Minibinder variants against a virion structural protein

The site on this virion structural protein poses a mixed chemical problem. A β-strand offers its backbone for pairing, while the surface around it alternates between greasy patches, tyrosine rings, glycine and proline loops, and charged arginines and glutamates. A binder must therefore match strand geometry, bury hydrophobic side chains and answer charges within a small area. The structures and binding outcomes described here were all computed; nothing was measured at the bench.

Target, virion structural protein: MSDTVTTIDDTELYPVDVSLPSSDLVYGLINHDNPPQNGEHVLTPELLVLGTPTTNQSAYERDTQITATATAKLTELDDYEGSTTLYYDRINIGAYLRNVAPILIDAPDATKMRDIWPIIKERFGLGLTAEEIVNDELNWDTVNGQLLRVVSSCLAWTGSVRILMKSRVPNLDDIIAIKELDGLKFFGQGVRASGEIYSYSRDTSDYGELLASLVTGTVISDVVVADLLAEMTADRWVLDDNAAPYNLYNAKVAFNGELGGRIPARAGYQYGIEIGLDENYCTAVGGPLIFYYNVDGHTASLQGRSPEEQG
Starting minibinder, 69 residues: MSNRFLVFRLTKRNPKTGELLNVEVYYDEDEETLYVYMNGELILRVPAKHGRKYRIFIDLVREKVEIIA

Co-folded model of the target and the binder:
Amino acid sequence: MSDTVTTIDDTELYPVDVSLPSSDLVYGLINHDNPPQNGEHVLTPELLVLGTPTTNQSAYERDTQITATATAKLTELDDYEGSTTLYYDRINIGAYLRNVAPILIDAPDATKMRDIWPIIKERFGLGLTAEEIVNDELNWDTVNGQLLRVVSSCLAWTGSVRILMKSRVPNLDDIIAIKELDGLKFFGQGVRASGEIYSYSRDTSDYGELLASLVTGTVISDVVVADLLAEMTADRWVLDDNAAPYNLYNAKVAFNGELGGRIPARAGYQYGIEIGLDENYCTAVGGPLIFYYNVDGHTASLQGRSPEEQG
Amino acid sequence: MSNRFLVFRLTKRNPKTGELLNVEVYYDEDEETLYVYMNGELILRVPAKHGRKYRIFIDLVREKVEIIA
Repeated sequence: MSDTVTTIDDTELYPVDVSLPSSDLVYGLINHDNPPQNGEHVLTPELLVLGTPTTNQSAYERDTQITATATAKLTELDDYEGSTTLYYDRINIGAYLRNVAPILIDAPDATKMRDIWPIIKERFGLGLTAEEIVNDELNWDTVNGQLLRVVSSCLAWTGSVRILMKSRVPNLDDIIAIKELDGLKFFGQGVRASGEIYSYSRDTSDYGELLASLVTGTVISDVVVADLLAEMTADRWVLDDNAAPYNLYNAKVAFNGELGGRIPARAGYQYGIEIGLDENYCTAVGGPLIFYYNVDGHTASLQGRSPEEQG
Repeated sequence: MSNRFLVFRLTKRNPKTGELLNVEVYYDEDEETLYVYMNGELILRVPAKHGRKYRIFIDLVREKVEIIA
């Protein structure tokens, strides 16, 4: 029993390649199930014209019916004429893509469904064309999304799949770079604080690439930064989990970025960095340290290497 | 704008009053002077040569600032 059913069902199914055009899929199905006999021709659009698919009205267990009509060319070649109705199943796009729906689309300039179809087509390798998609106006409901619908006349596909357009308004999560805030702590003692004032006469631009690589909100962990500071300042900066007079252990990048906001503008410089020191490990200096720098060639757009937008 | 740029910034609480104390120091290269602001008000001007390191000391209770070479 199972051997007979398994052999019949599994080994003779048409292998669907969803990257093929709808017409190729349907003609491929026709020829797979009705292979040409010796001397006959493979059925092509030039030989057999397909009508518009509709819901199956017969007792066959298929969802779709379509009229197929022999052309004069087919009559000349293989001596076939007339019309017949074929019954088949179309691919439901919602079922095919169920595991990836809703499909998130980032296309802020799009206005219609066909504007975004190339993105989906490329992402999933689909043979469907934009003309086979209903060109609804996009909605921008970032919660419920919208159905992408296949046109009813599509030969090989049917159904709909949910899409979700990404908001055109920047998300606060992307804008706020430092999410782990300092504490709202009151210091119950500590009648004195101290710091060092460097760099008011130093050009640090030779170190611009290293300085630019330091990420706002992170703890400094690379000993190369201590070596850089030692060279820049002529003090013996270290990165050491034992306390020392000049120590970057647990130092945090409070800010690194373009001037004019957190750190006010300075003529001749595009970027500034503020480093907060940990007084438990840095015993001679209270911090913070502030340095100004430029990167290679003074262009903010060089290879997209700004002191990155931190989130 | 002047040729002044920020060289030091600190915000800590006065442990006696519980109020925030913001200290900002700017260096003016043309005047060779450090300008010290406390909570936005200028409180101190200190002559300071180019290319030198200076230390700042802040008394959080008395709300006083001292800068030394």

In the starting model, binder strand 5 paired with the target strand through backbone hydrogen bonds from Tyr54 to Ile197, Ile56 to Gly195 and Ile58 to Ala193. Binder strand 1 lay alongside, with Phe5, Leu6 and Phe8 against target side chains and loops. This design was the first parent; each variant was compared with the parent of the time.

The first variant was K53E/I58L/I67L. In the parent, the binder's Lys53 formed a salt bridge with target Asp235 and a hydrogen bond to Tyr246, Ile58 on strand 5 sat against Ala193, and Ile67 on strand 6 only grazed Ile197. Computed binding went down sharply, and the parent stayed. The model gave no trustworthy placement, so new contacts cannot be read. A likely contributor was the reversed charge at 53, which would repel Asp235.

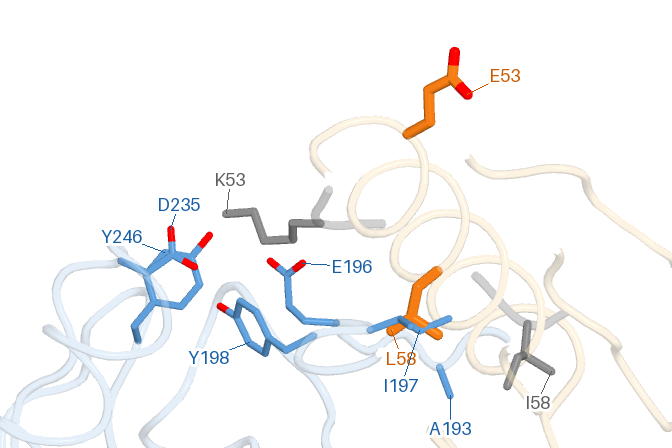
Close-up of K53E and I58L, with the variant laid onto the earlier design's pose: old side chains gray, new ones orange, and target residues Ala193, Glu196, Ile197, Tyr198, Asp235 and Tyr246 blue. Throughout, dashed lines are the polar contacts of just the one model drawn; the text follows the consensus of the predictions, so the two can differ.

Next came K12R/F57I. Lys12, on binder strand 1, had rested against target Ala193, and Phe57, on strand 5, against Ser194. The pair was predicted to be neutral, and the parent was kept. Arg12 formed a salt bridge with Glu279, while Ile57 moved its contact to Arg192. Both mutations kept the general character of the side chain, positive at 12 and hydrophobic at 57, which may be why little changed.

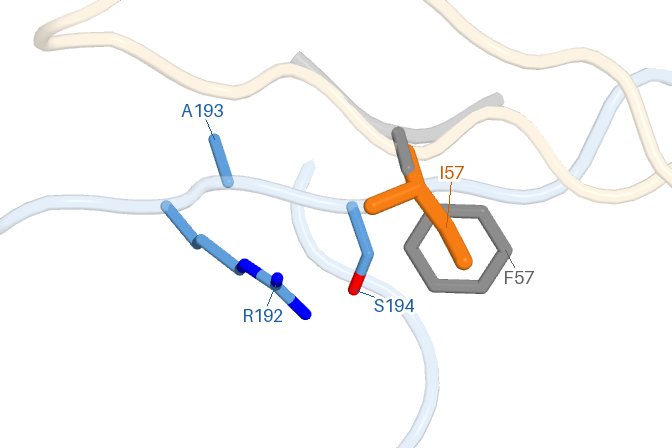
Close-up of F57I with target residues Arg192, Ala193 and Ser194.

K12Y/F57E/I58E altered the same region, where Lys12 and Ile58 both touched Ala193 and Phe57 touched Ser194. This variant underperformed the parent in silico and was not carried forward. Tyr12 had no lasting contact and Glu57 only a weak one; Glu58 kept its backbone hydrogen bond to Ala193 but lost the side-chain packing. Two acids replacing hydrophobic residues probably cost burial, though the mutations were not separated.

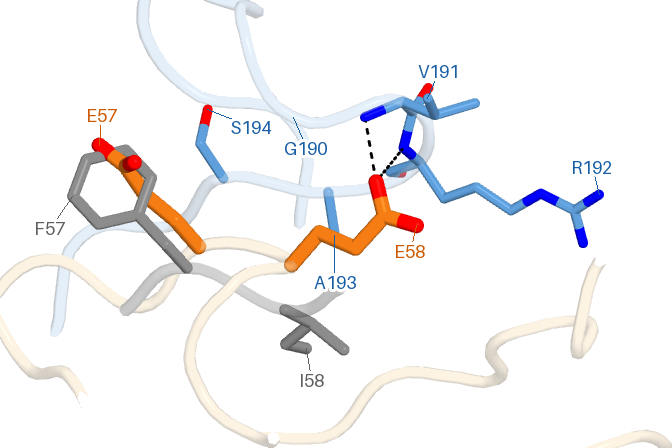
Close-up of I58E and F57E, with the old binder laid onto the new pose, and target residues Gly190, Val191, Arg192, Ala193 and Ser194.

In F5K/L10S/G18A, the main change was at Phe5 on binder strand 1, which lay against target Tyr200, Arg266 and Tyr292. Leu10 made only marginal contact with Ala193, Gly287 and Pro288, and Gly18 made none that lasted. The combination was predicted to be deleterious, leaving the parent in place. Lys5 gained a side-chain hydrogen bond to the backbone of Tyr200, but its positive charge now sat near Arg266, a plausible penalty on top of the lost aromatic ring.

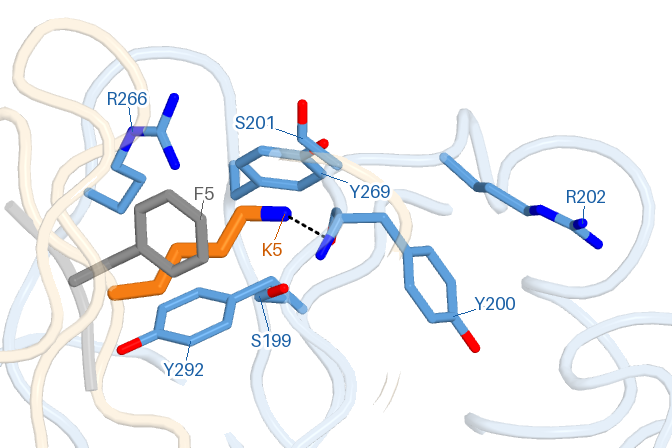
Close-up of F5K with target residues Ser199, Tyr200, Ser201, Arg202, Arg266, Tyr269 and Tyr292.

L6K/E29K placed two positive charges at the interface. Leu6, on binder strand 1, had nestled against target Pro264 and Ile290, with a backbone hydrogen bond to Tyr292; Glu29, in a loop, had held Arg266 in a salt bridge. Computed binding fell steeply, and the parent remained. No reliable pose came back. Lys6 would put charge in a greasy pocket and Lys29 would repel Arg266, but the pair cannot be untangled.

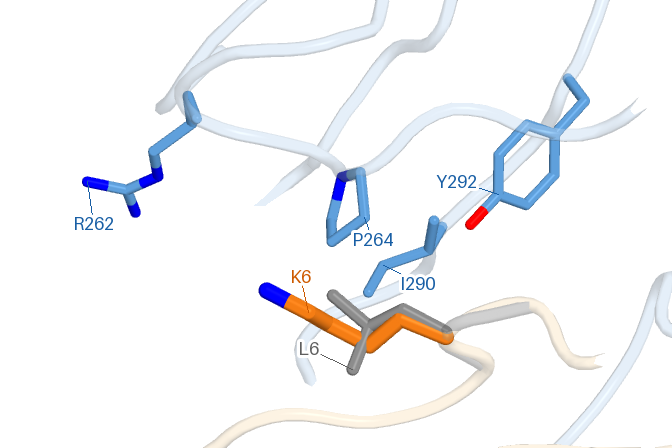
Close-up of L6K, with the variant laid onto the earlier design's pose, and target residues Arg262, Pro264, Ile290 and Tyr292.

I56R/D59N changed the paired strand. Ile56 had made its backbone hydrogen bond with target Gly195 and packed against Gly195 and Ile197, whereas Asp59 had only slight contact with Val191. The variant was predicted to be strongly deleterious, so the parent was unchanged. Again the model could not place the binder with confidence. The long, charged Arg56 probably fits poorly where a compact hydrophobic residue had been.

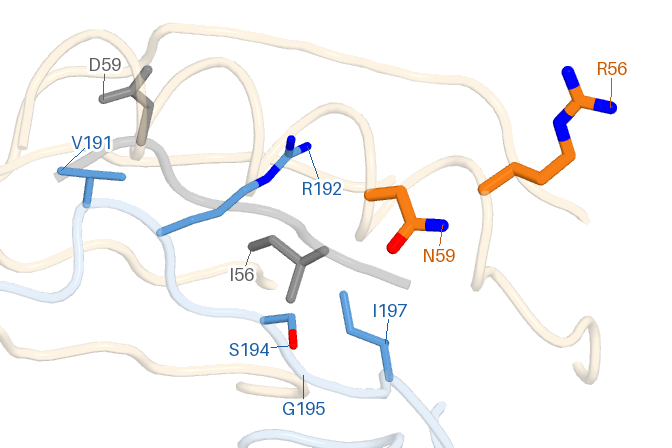
Close-up of I56R and D59N, with the variant laid onto the earlier design's pose, and target residues Val191, Arg192, Ser194, Gly195 and Ile197.

F5M/I58L exchanged hydrophobic residues for other hydrophobic residues. Phe5 had touched target Tyr200, Arg266 and Tyr292, and Ile58 had touched Ala193 as well as pairing with it. In silico, the variant still underperformed, and the parent held. Met5 kept all of those contacts and added Ser201; Leu58 kept the backbone hydrogen bond but not the packing. Loss of the aromatic ring among the tyrosines may have mattered, but the contacts do not settle it.

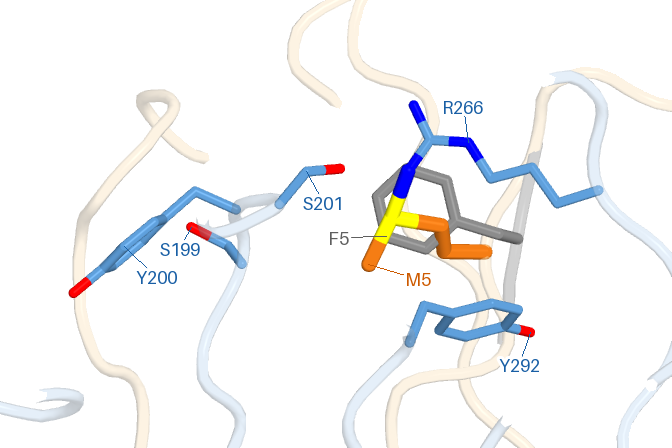
Close-up of F5M with target residues Ser199, Tyr200, Ser201, Arg266 and Tyr292.

With F8Q/R52I, the strand 1 residue Phe8 gave up a hydrophobic surface that had covered target Gly195, Ile197, Gly287 and Pro288. Arg52, in a loop, had contributed a backbone hydrogen bond to Tyr200. This variant outperformed the parent in silico and became the new parent. The side chain of Gln8 hydrogen-bonded to the backbone of Glu196 and Pro288, and Ile52 kept its backbone bond. A polar side chain probably suits the exposed backbone there, though R52I may have contributed.

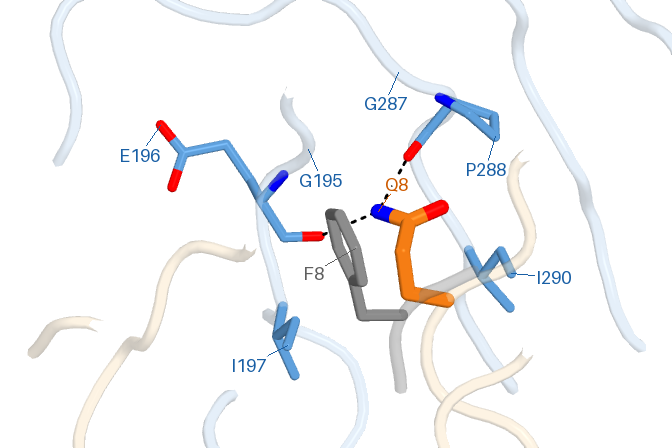
Close-up of F8Q with target residues Gly195, Glu196, Ile197, Gly287, Pro288 and Ile290.

L6W/Y27F tested aromatic residues on strands 1 and 2. Leu6 still sat against target Pro264 and Ile290, and Tyr27 against Tyr200. Computed binding dropped by a large margin, and the parent stayed. There was no dependable pose to inspect. Tryptophan is much bulkier than leucine and may not fit the space beside Pro264, while Y27F removes only a hydroxyl.

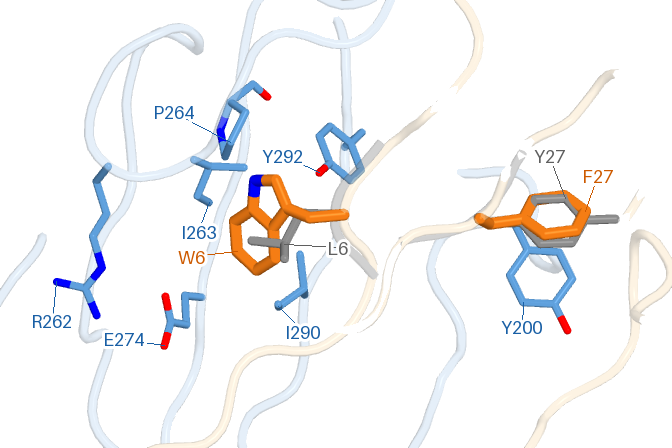
Close-up of L6W and Y27F, with the variant laid onto the earlier design's pose, and target residues Tyr200, Arg262, Ile263, Pro264, Glu274, Ile290 and Tyr292.

Q8R/E29D/I56L started from Gln8 with its hydrogen bonds to the target backbone at Glu196 and Pro288, Glu29 in its salt bridge with Arg266, and Ile56 paired with and packed on Gly195. The result was predicted to be deleterious, and the parent was retained. Arg8 in fact gained contacts, including Gly286, and Leu56 kept its pairing, but Asp29 was left with only faint contact with Arg266. The shorter acid probably could not sustain the salt bridge, which may explain part of the loss.

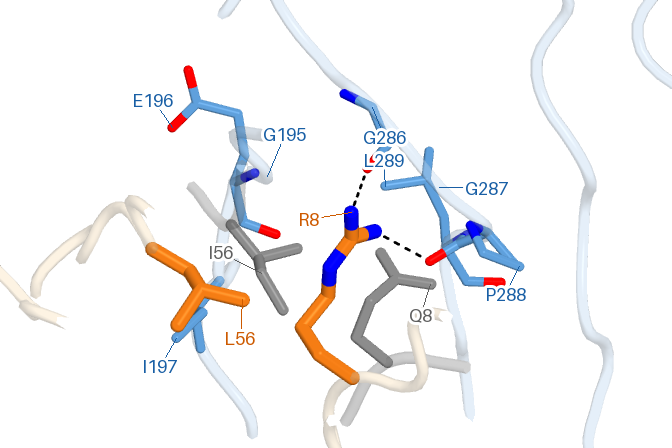
Close-up of Q8R and I56L with target residues Gly195, Glu196, Ile197, Gly286, Gly287, Pro288 and Leu289.

R55E/E66K swapped charges on binder strands 5 and 6. Arg55 had formed a salt bridge with target Glu196; Glu66 had no stable contact. The variant underperformed, and the parent did not change. Glu55 bonded instead to Arg192, the whole pose shifted, and Gln8 lost both of its hydrogen bonds. Repulsion between Glu55 and Glu196 could have driven the shift.

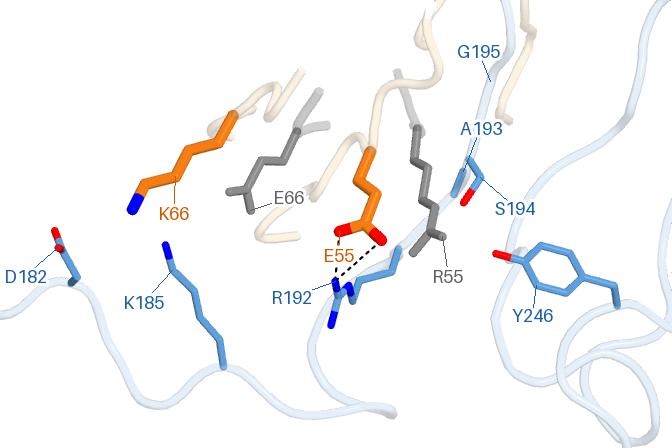
Close-up of R55E and E66K with target residues Asp182, Lys185, Arg192, Ala193, Ser194, Gly195 and Tyr246.

K12Y/I56V returned to two earlier positions. Lys12 now formed a salt bridge with target Glu279 as well as touching Ala193, and Ile56 paired with Gly195. The change was predicted to be neutral, so the parent was kept. Tyr12 gave up the salt bridge but hydrogen-bonded to the backbone of Gly286, and Val56 preserved both the pairing and the packing. Valine's similarity to isoleucine fits the small effect.

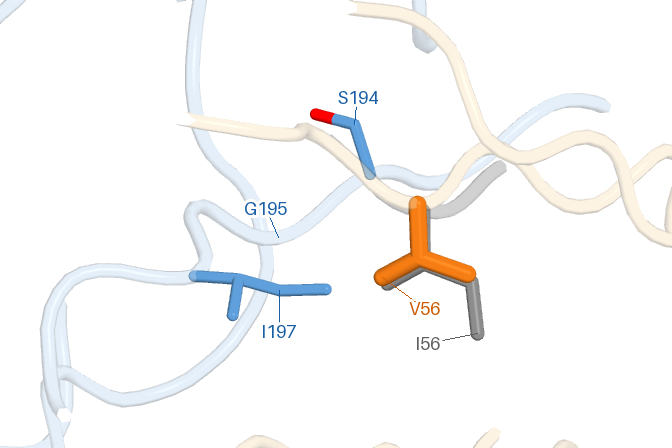
Close-up of I56V with target residues Ser194, Gly195 and Ile197.

K49V/Y54H/E66K included one residue at the heart of the interface: Tyr54, on strand 5, which paired with target Ile197 and lay against Ile197 and Tyr200. Lys49 had only slight contact with Tyr200, and Glu66 none that lasted. Computed binding went up, and this variant became the parent. His54 kept the backbone pairing and its side chain hydrogen-bonded to Tyr200, while Val49 and Lys66 changed little locally. The new polar contact may have helped, but the mutations were not tested apart.

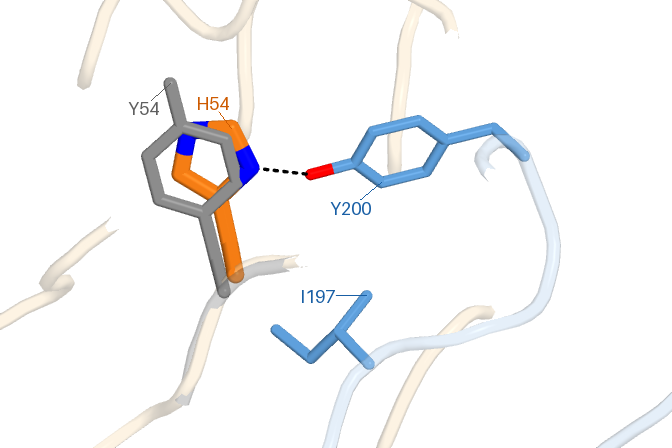
Close-up of Y54H with target residues Ile197 and Tyr200.

E29L/I58R removed the Glu29 salt bridge with target Arg266 and changed Ile58, which was paired with Ala193 through its backbone. The variant was predicted to be strongly deleterious, and the parent stood. The model offered no credible pose. Leu29 cannot answer the charge of Arg266, and this may have combined with a poorly suited Arg58.

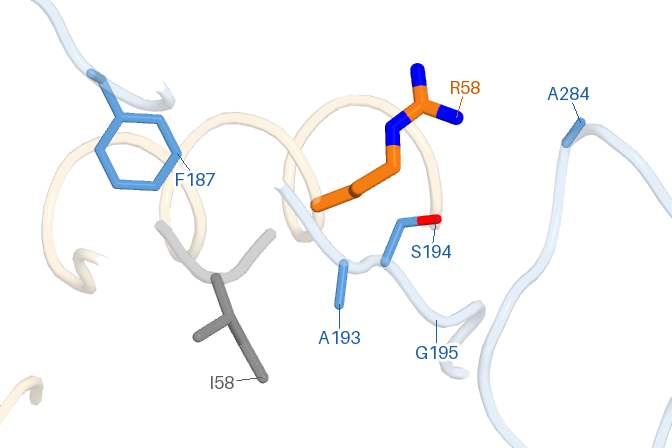
Close-up of I58R, with the variant laid onto the earlier design's pose, and target residues Phe187, Ala193, Ser194, Gly195 and Ala284.

The best design overall was therefore the K49V/Y54H/E66K variant, which also carried F8Q/R52I. It was predicted to bind far better than the starting design, with a confidently modelled interface.

Final minibinder: MSNRFLVQRLTKRNPKTGELLNVEVYYDEDEETLYVYMNGELILRVPAVHGIKHRIFIDLVREKVKIIA

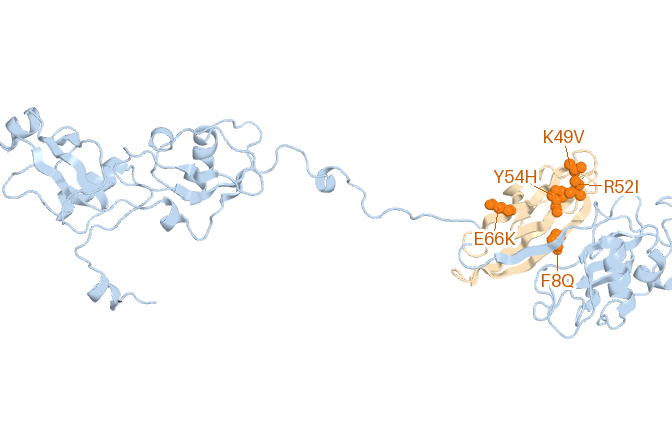
The whole final complex, with the target pale blue, the binder pale orange, and the side chains that differ from the start shown as orange spheres.

The predictions favor a binder that pairs strand 5 with the target strand and keeps compact hydrophobic residues facing it. At 56, isoleucine or valine served, leucine appeared in a weaker combination, and arginine in a failed one. At 58, isoleucine is the safest choice: leucine, glutamate and arginine all appeared in losing variants, though always with other mutations. Position 57 accepted isoleucine in place of phenylalanine, but glutamate there is doubtful.

On strand 1, the predictions favor phenylalanine at 5, among Tyr200, Arg266 and Tyr292, and leucine at 6, beside Pro264 and Ile290; lysine or a bulkier tryptophan at 6 is best avoided. Glutamine at 8 suits the exposed target backbone. Position 12 is tolerant, with lysine, arginine and tyrosine all workable.

Charges should complement the target: glutamate at 29 for Arg266, lysine at 53 for Asp235 and Glu196, and arginine at 55 for Glu196. Every replacement tried at these three positions came in a losing combination, so the pattern is suggestive rather than proven. Histidine at 54 is favored for its contact with Tyr200, with the same caution about its companion mutations.